Interviewer: A lysine sits between an isoleucine and a serine on one strand of the target, the sulfurtransferase TusA from Alphaproteobacteria, and a nanobody lies against it.

The target sequence: MNCDKYYYRVIDLSGLRCPIPVLRLKKELNTEKSGSIIKVFTTDPATLKDFEIFCNKTGDIIIKSFKESDKFVFIIRKKDKL

The starting nanobody: EVQLVESGGGLVQTGDSLRLSCAASGSDLRYSAMAWFRQAPGKQRELVARVYFSGTANYADFAKVRFTISRDTAKQTVYLQMSSLRPEDTAVYYCAVYAEDGEYWGQGTQVTVSS

How do they meet?

Designer: All structures and binding changes here are computed, with nothing measured in a lab. Numbering is sequential along each chain, without an antibody scheme. The nanobody's CDR1 makes backbone hydrogen bonds with target I63 and S65, flanking that lysine, K64. CDR2 meets the target helix carrying E52 and N56, while CDR3 covers target I61 and I63 and offers acids to K5, K64 and R77.

Interviewer: Take A99D+E100D, in the nanobody's CDR3.

Designer: A99 bonds through its backbone to target R77, and E100 lies against Y6 and I37 while pairing with K64. Predicted affinity is much lower, with no reliable binding mode. Aspartate keeps glutamate's charge but may lack the reach at 100.

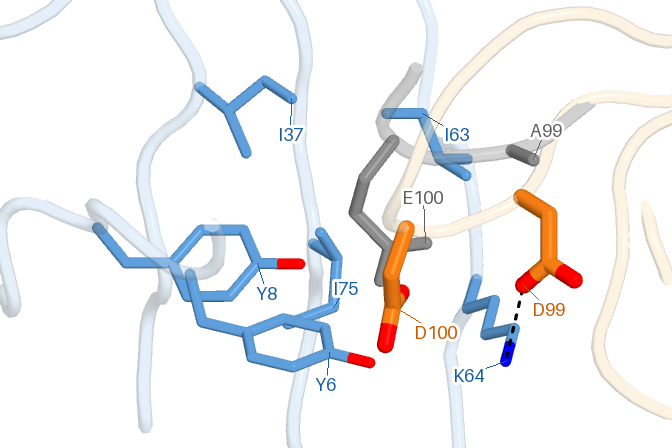
A99D+E100D near target Y6, I37 and K64, with old side chains gray, new ones orange and target residues blue. Dashes in these pictures mark polar contacts in a single prediction; the description keeps to bonds found in a majority of the models.

Interviewer: What about Y31R+F53A?

Designer: Y31 rests on target F66 and bonds to the S65 backbone, while F53 only grazes S65. The pair is predicted to boost binding greatly, and this mutant becomes the parent. The nanobody shifts: R31 lies along target K64 and F66 and forms a salt bridge with E68, and A53 bonds backbone to backbone with S65. Binder R50 engages target E52 and N56, though S54 and T56 lose their bonds to E52. Removing the ring at 53 may let the backbone approach, but either mutation could drive the gain.

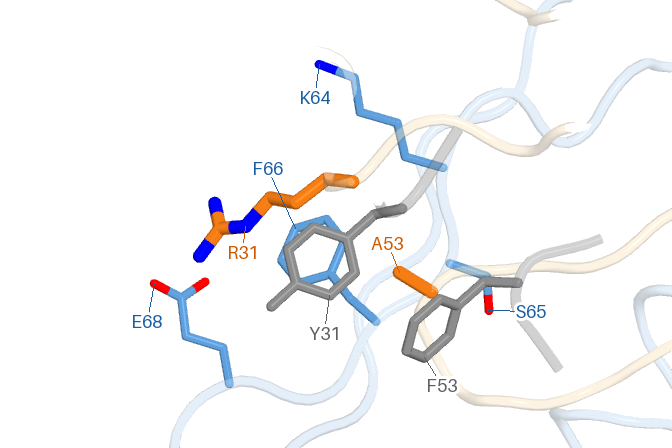
Y31R+F53A with target K64, S65, F66 and E68.

Interviewer: On that parent, T56Q+E103R?

Designer: T56 hardly meets target L48, and E103 pairs with target R77. Predicted affinity is far lower. Q56 settles against L48, but R103 finds no stable partner, and binder A99 and E100 lose contacts. A positive charge beside R77 plausibly unsettles CDR3.

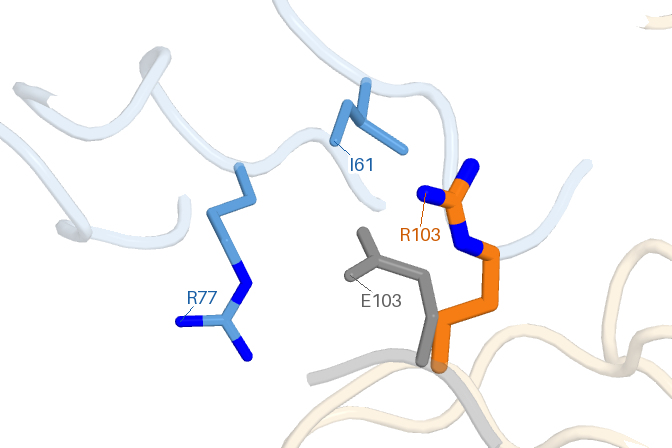
E103R with target I61 and R77.

Interviewer: And S54N+E100R+G102V?

Designer: S54 shares a backbone bond with target S65, and G102 skims R77. E100 touches Y6, Y8 and I37, hydrogen-bonds to Y8 and pairs with K64. This is predicted to diminish binding sharply, leaving the placement uncertain. Repulsion between R100 and target K64 is one candidate cause.

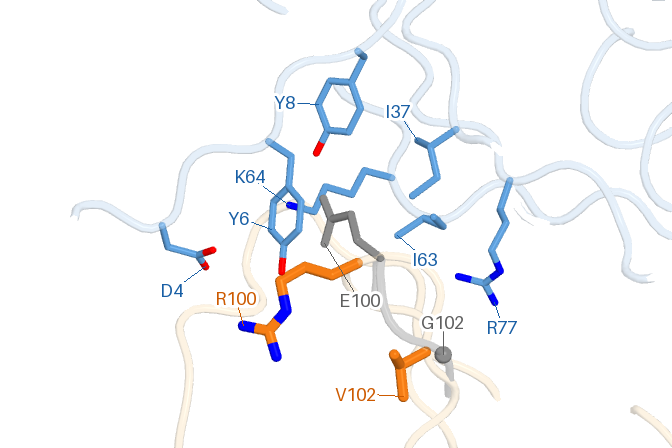
E100R+G102V laid onto the parent's pose, near target Y6, K64 and R77.

Interviewer: How does A33I+R50K+A57W fare?

Designer: A33 bonds to the target I63 backbone, R50 holds E52 and N56, and A57 brushes K49. Predicted affinity is much lower, and no trustworthy complex emerges. A branched side chain at 33 might crowd the backbone pairing, and lysine offers fewer hydrogen-bonding options than arginine.

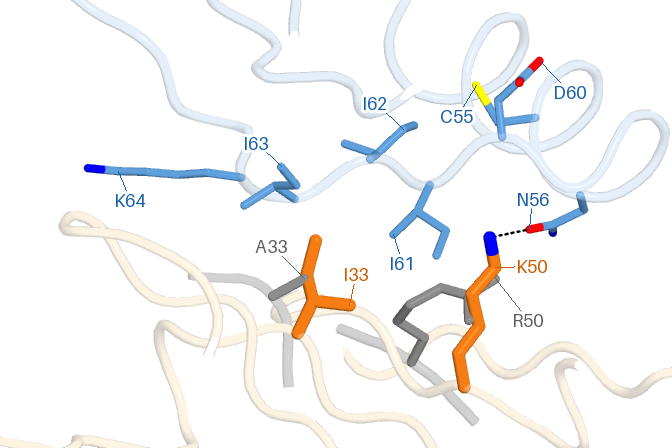
A33I+R50K with target N56, I62 and I63.

Interviewer: Suppose we take A33L+G102W.

Designer: These replace the alanine bonded to target I63 and the glycine just reaching R77. They are predicted to diminish binding heavily, with no dependable pose. Both add bulk where space may be short.

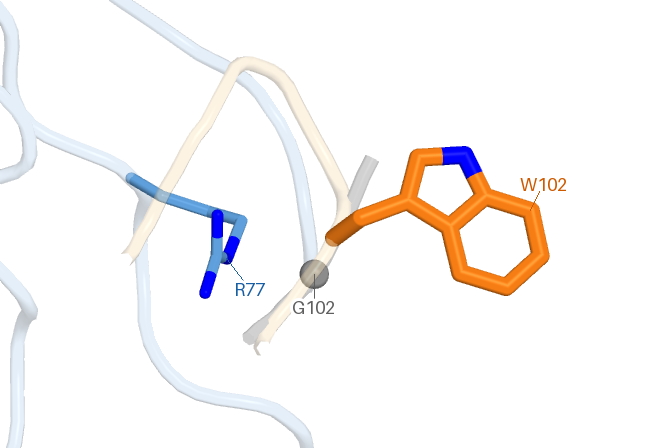
G102W laid onto the parent's pose, beside target R77.

Interviewer: What happens with S32G+S54P+N58V?

Designer: S32 lightly touches target I63 and K64, S54 bonds to the S65 backbone, and N58 hydrogen-bonds to E52 and N56. Predicted affinity is far lower, and the docking is unresolved. Valine cannot make asparagine's side-chain bonds, and proline lacks a backbone NH, so either could contribute.

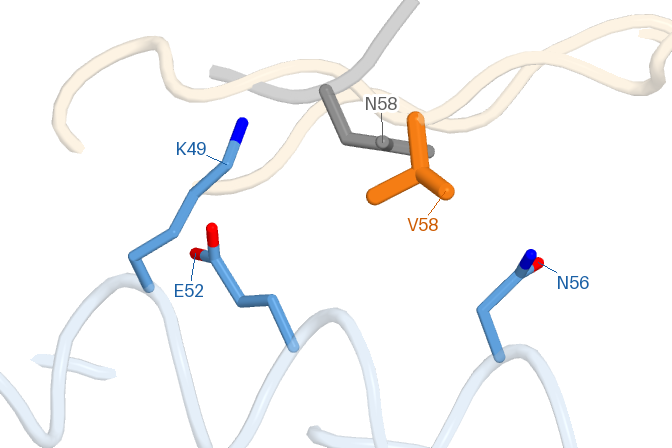
N58V with target K49, E52 and N56.

Interviewer: And R31Y+S32A+E100D?

Designer: R31 lies on target K64 and F66 and pairs with E68, S32 skims the same strand, and E100 spans Y6, Y8, I37 and K64. Again predicted affinity is much lower, without a credible pose. Both mutants carrying D100 are consistent with a need for glutamate's length, though neither isolates it.

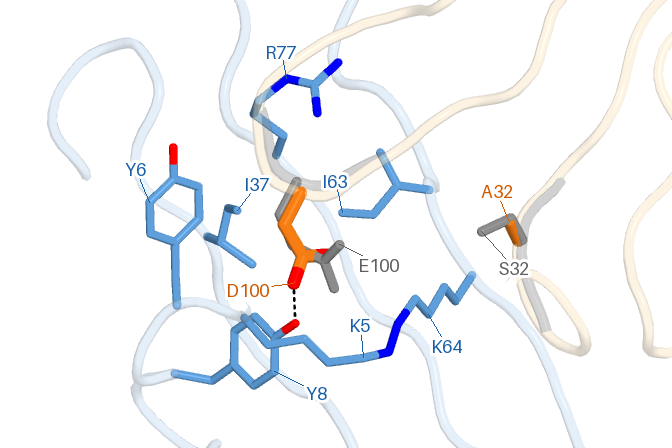
S32A+E100D with target Y6, Y8, I37 and K64.

Interviewer: What does S32N+Y52W+A99E do?

Designer: S32 has only its glancing contacts. Binder Y52 hydrogen-bonds to target E52 and sits against I62 and S65, while A99 has its backbone bond to R77. Predicted affinity is higher, so this is the new parent. N32 packs against target K64, and E99 adds a salt bridge to it while keeping the R77 bond. W52 spreads over target E52, N56, I61 and I62 and hydrogen-bonds to N56. Binder S54 and T56 regain E52, and R31 bonds to the S65 backbone, though R31 loses E68 and R50 loses its bonds to the helix. A broader ring between helix and strand, and another acid at K64, could both help.

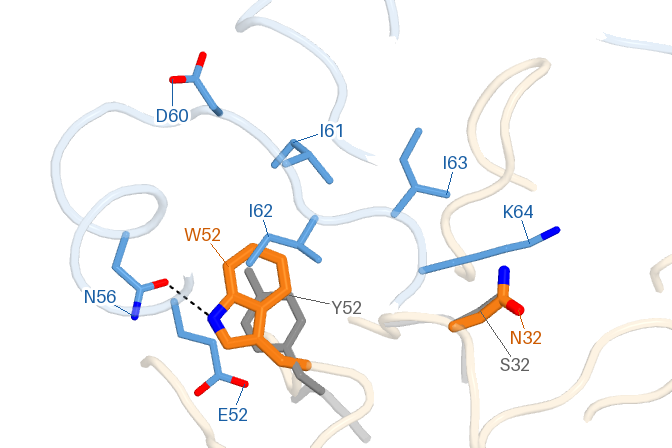
S32N+Y52W with the old binder laid onto the new pose, near target E52, N56, I62 and K64.

Interviewer: From there, R50G+T56N?

Designer: R50 now only brushes target N56 and I61, while T56 hydrogen-bonds to E52. The pair is predicted to diminish binding severely, and the model cannot place the nanobody with confidence. The bond to E52 may suffer, or glycine may loosen the support under CDR2.

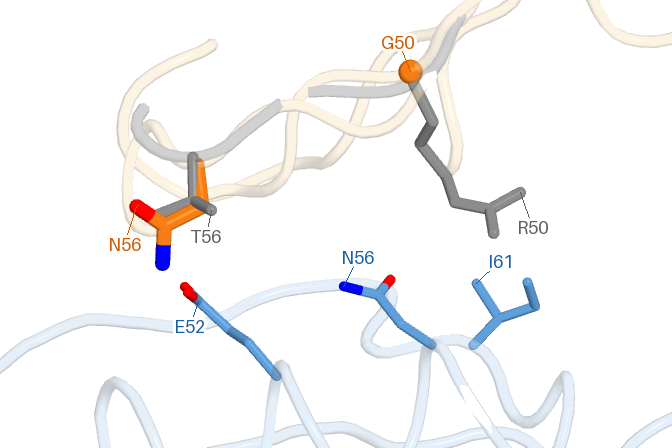
R50G+T56N laid onto the parent's pose, near target E52, N56 and I61.

Interviewer: How about R30Y+N32K+W52M?

Designer: R30 grazes target S65, N32 lies against K64, and W52 bridges helix and strand. Predicted affinity is far lower, with no settled arrangement. Methionine lacks tryptophan's flat face and hydrogen-bond donor, and K32 would bring like charge toward target K64.

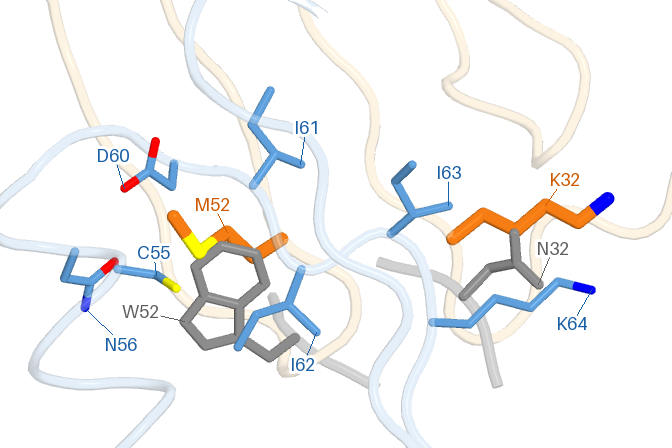
N32K+W52M with target N56, I61, I62 and K64.

Interviewer: And S54L+E103D?

Designer: S54 hydrogen-bonds to target E52, and E103 pairs with R77. Predicted affinity is lower. D103 keeps the salt bridge, while L54 trades the hydrogen bond for contact with target L48 and S65. That trade seems the likelier cost.

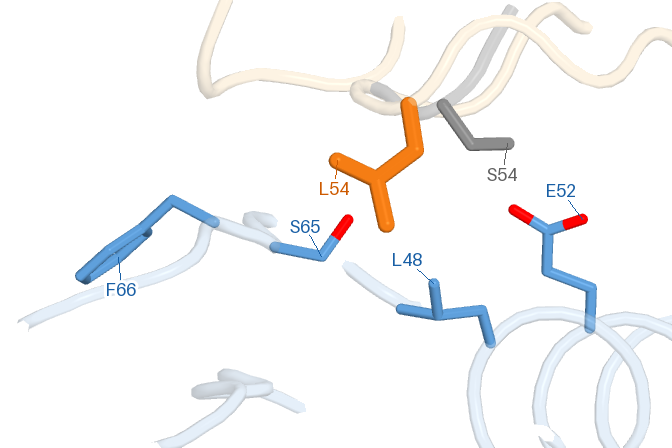
S54L with target L48, E52 and S65.

Interviewer: Where does R31Y+Y98L leave us?

Designer: R31 bonds to the target S65 backbone and rests on F66, and Y98 covers I61 and I63. The mutant is predicted to diminish binding greatly. Y31 keeps the same contacts, and L98 touches both isoleucines plus R77. However, binder W52 loses target N56, and E99 loses its R77 bond, which suggests the neighboring loops sit less well.

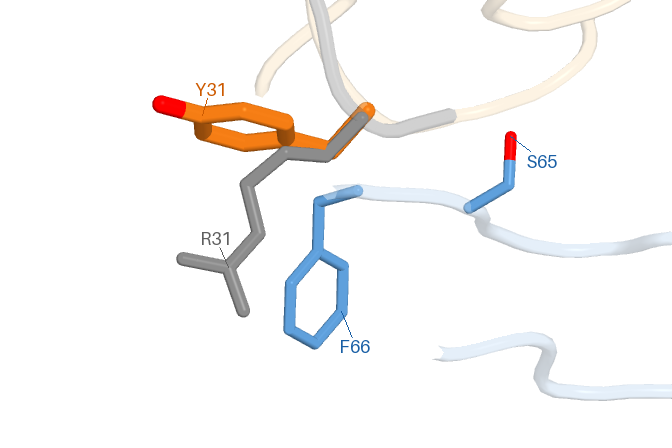
R31Y with target S65 and F66.

Interviewer: Consider W52Y+G102D.

Designer: W52 covers target E52, N56, I61 and I62, while G102 scarcely reaches R77. Predicted affinity is much lower, and the pose is in doubt. Tyrosine served in the earlier parents, so it may fit this arrangement less well, or position 102 may need glycine's flexibility.

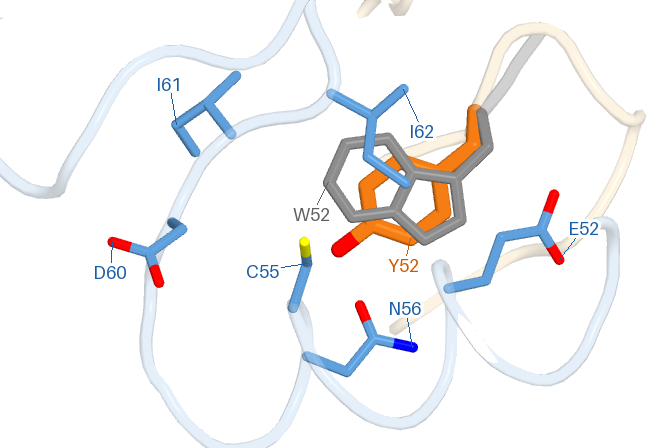
W52Y laid onto the parent's pose, near target E52, N56, I61 and I62.

Interviewer: What of S54T+T56L+D101N?

Designer: S54 and T56 both hydrogen-bond to target E52, and D101 leans on Y6. Predicted affinity is far lower. T54 keeps its bond, L56 merely rests against E52, and N101 still meets Y6. Losing a hydroxyl and a negative charge may matter, but the contacts don't fully explain so large a drop.

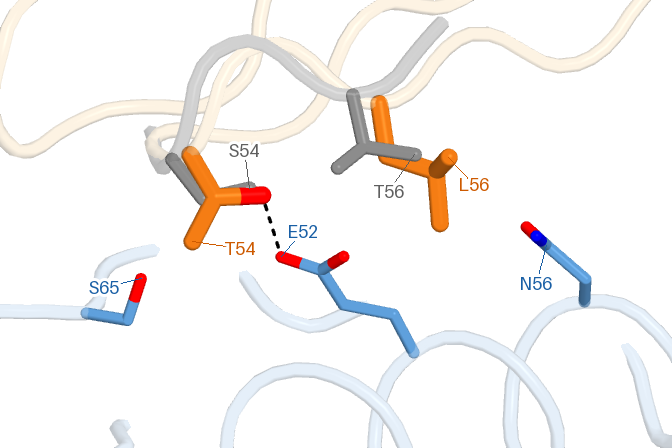
S54T+T56L with target E52, N56 and S65.

Interviewer: And N32Y+N58Q+E99R?

Designer: N32 touches target K64, N58 touches N56, and E99 holds K64 and R77. This is predicted to diminish binding steeply. Y32 gains a hydrogen bond to K64 and Q58 stays on N56, but R99 only skims I63. Binder E100 loses its packing with I37 and K64, and E103 ends up near the like-charged target D80. The charge reversal at 99 probably disturbs CDR3.

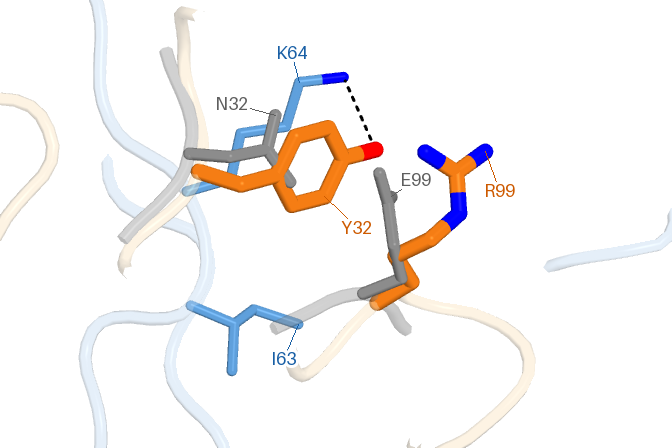
N32Y+E99R with target I63 and K64.

Interviewer: How does R31E+A33S+E103F compare?

Designer: R31 and A33 bond to the target backbone at S65 and I63, with R31 also on F66, and E103 pairs with R77. Predicted affinity is much lower, with no convincing binding mode. Phenylalanine cannot form that salt bridge, and E31 might be repelled by target E68.

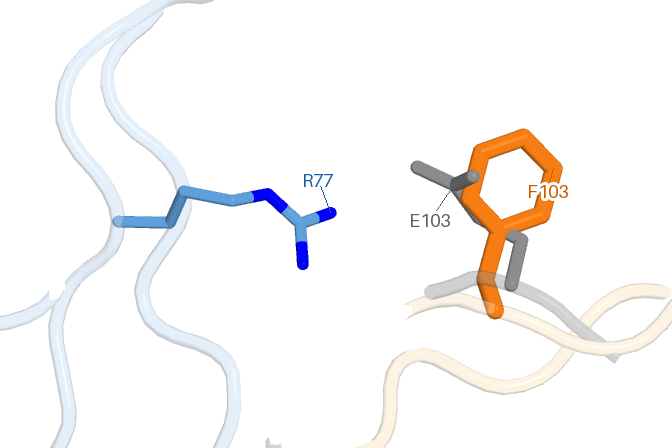
E103F laid onto the parent's pose, beside target R77.

Interviewer: What about N32K+Y98L?

Designer: N32 sits on target K64, and Y98 on I61 and I63. Together the mutations are predicted to diminish binding drastically, and the complex is poorly defined. Lysine may repel K64, and leucine offers less surface than tyrosine.

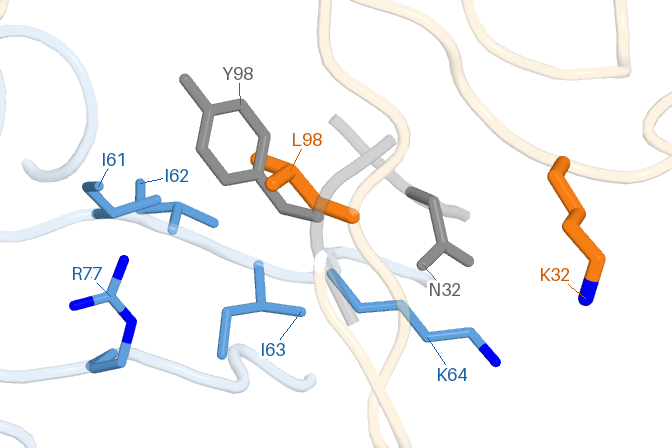
N32K+Y98L with target I61, I63, K64 and R77.

Interviewer: And R50G+W52Y+S54T?

Designer: R50 brushes target N56 and I61, W52 lies between helix and strand, and S54 bonds to E52. Predicted affinity is far lower, with no firm placement. Shrinking both 50 and 52 may leave CDR2 too little to set against the helix.

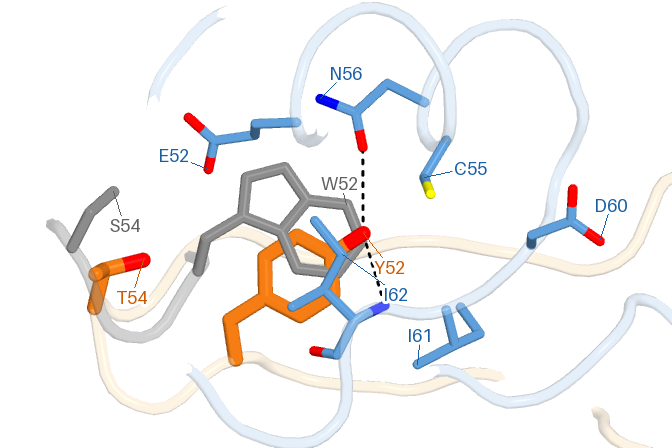
W52Y+S54T with target E52, N56, I61 and I62.

Interviewer: Which design comes out best overall?

Designer: The one carrying Y31R+F53A and S32N+Y52W+A99E. Its predicted affinity is much higher than the starting nanobody's, and its interface is modelled with confidence.

Its sequence: EVQLVESGGGLVQTGDSLRLSCAASGSDLRRNAMAWFRQAPGKQRELVARVWASGTANYADFAKVRFTISRDTAKQTVYLQMSSLRPEDTAVYYCAVYEEDGEYWGQGTQVTVSS

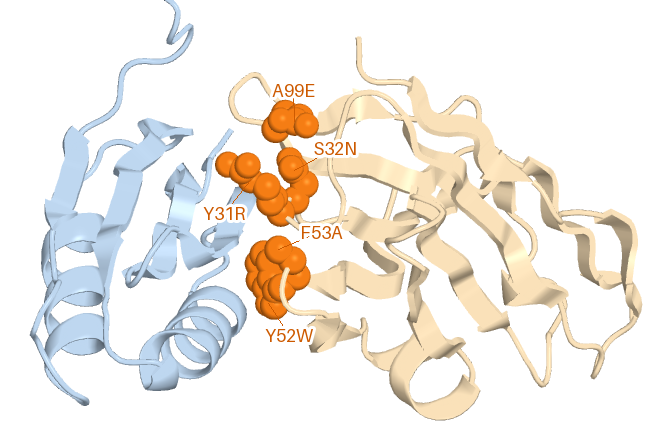
The whole final complex, with the target pale blue, the binder pale orange and side chains that differ from the start as orange spheres.

Interviewer: So what does this target want from a binder?

Designer: Mutations always come in groups, so individual roles are inferred. The predictions favor backbone pairing from binder 31 and 33 to target S65 and I63, with arginine at 31, asparagine at 32 and alanine at 33 and 53. They favor tryptophan at binder 52 between helix and strand, small hydroxyl side chains at 54 and 56 for target E52, and tyrosine at 98 over I61 and I63. Target K64 and R77 suit an acidic CDR3, with glutamates at 99, 100 and 103.

They disfavor positive charge at binder 32, 99, 100 or 103, a shorter acid at 100, added bulk at 33 or 102, glycine at 50, and greasy replacements for the residues that hydrogen-bond to the target's helix.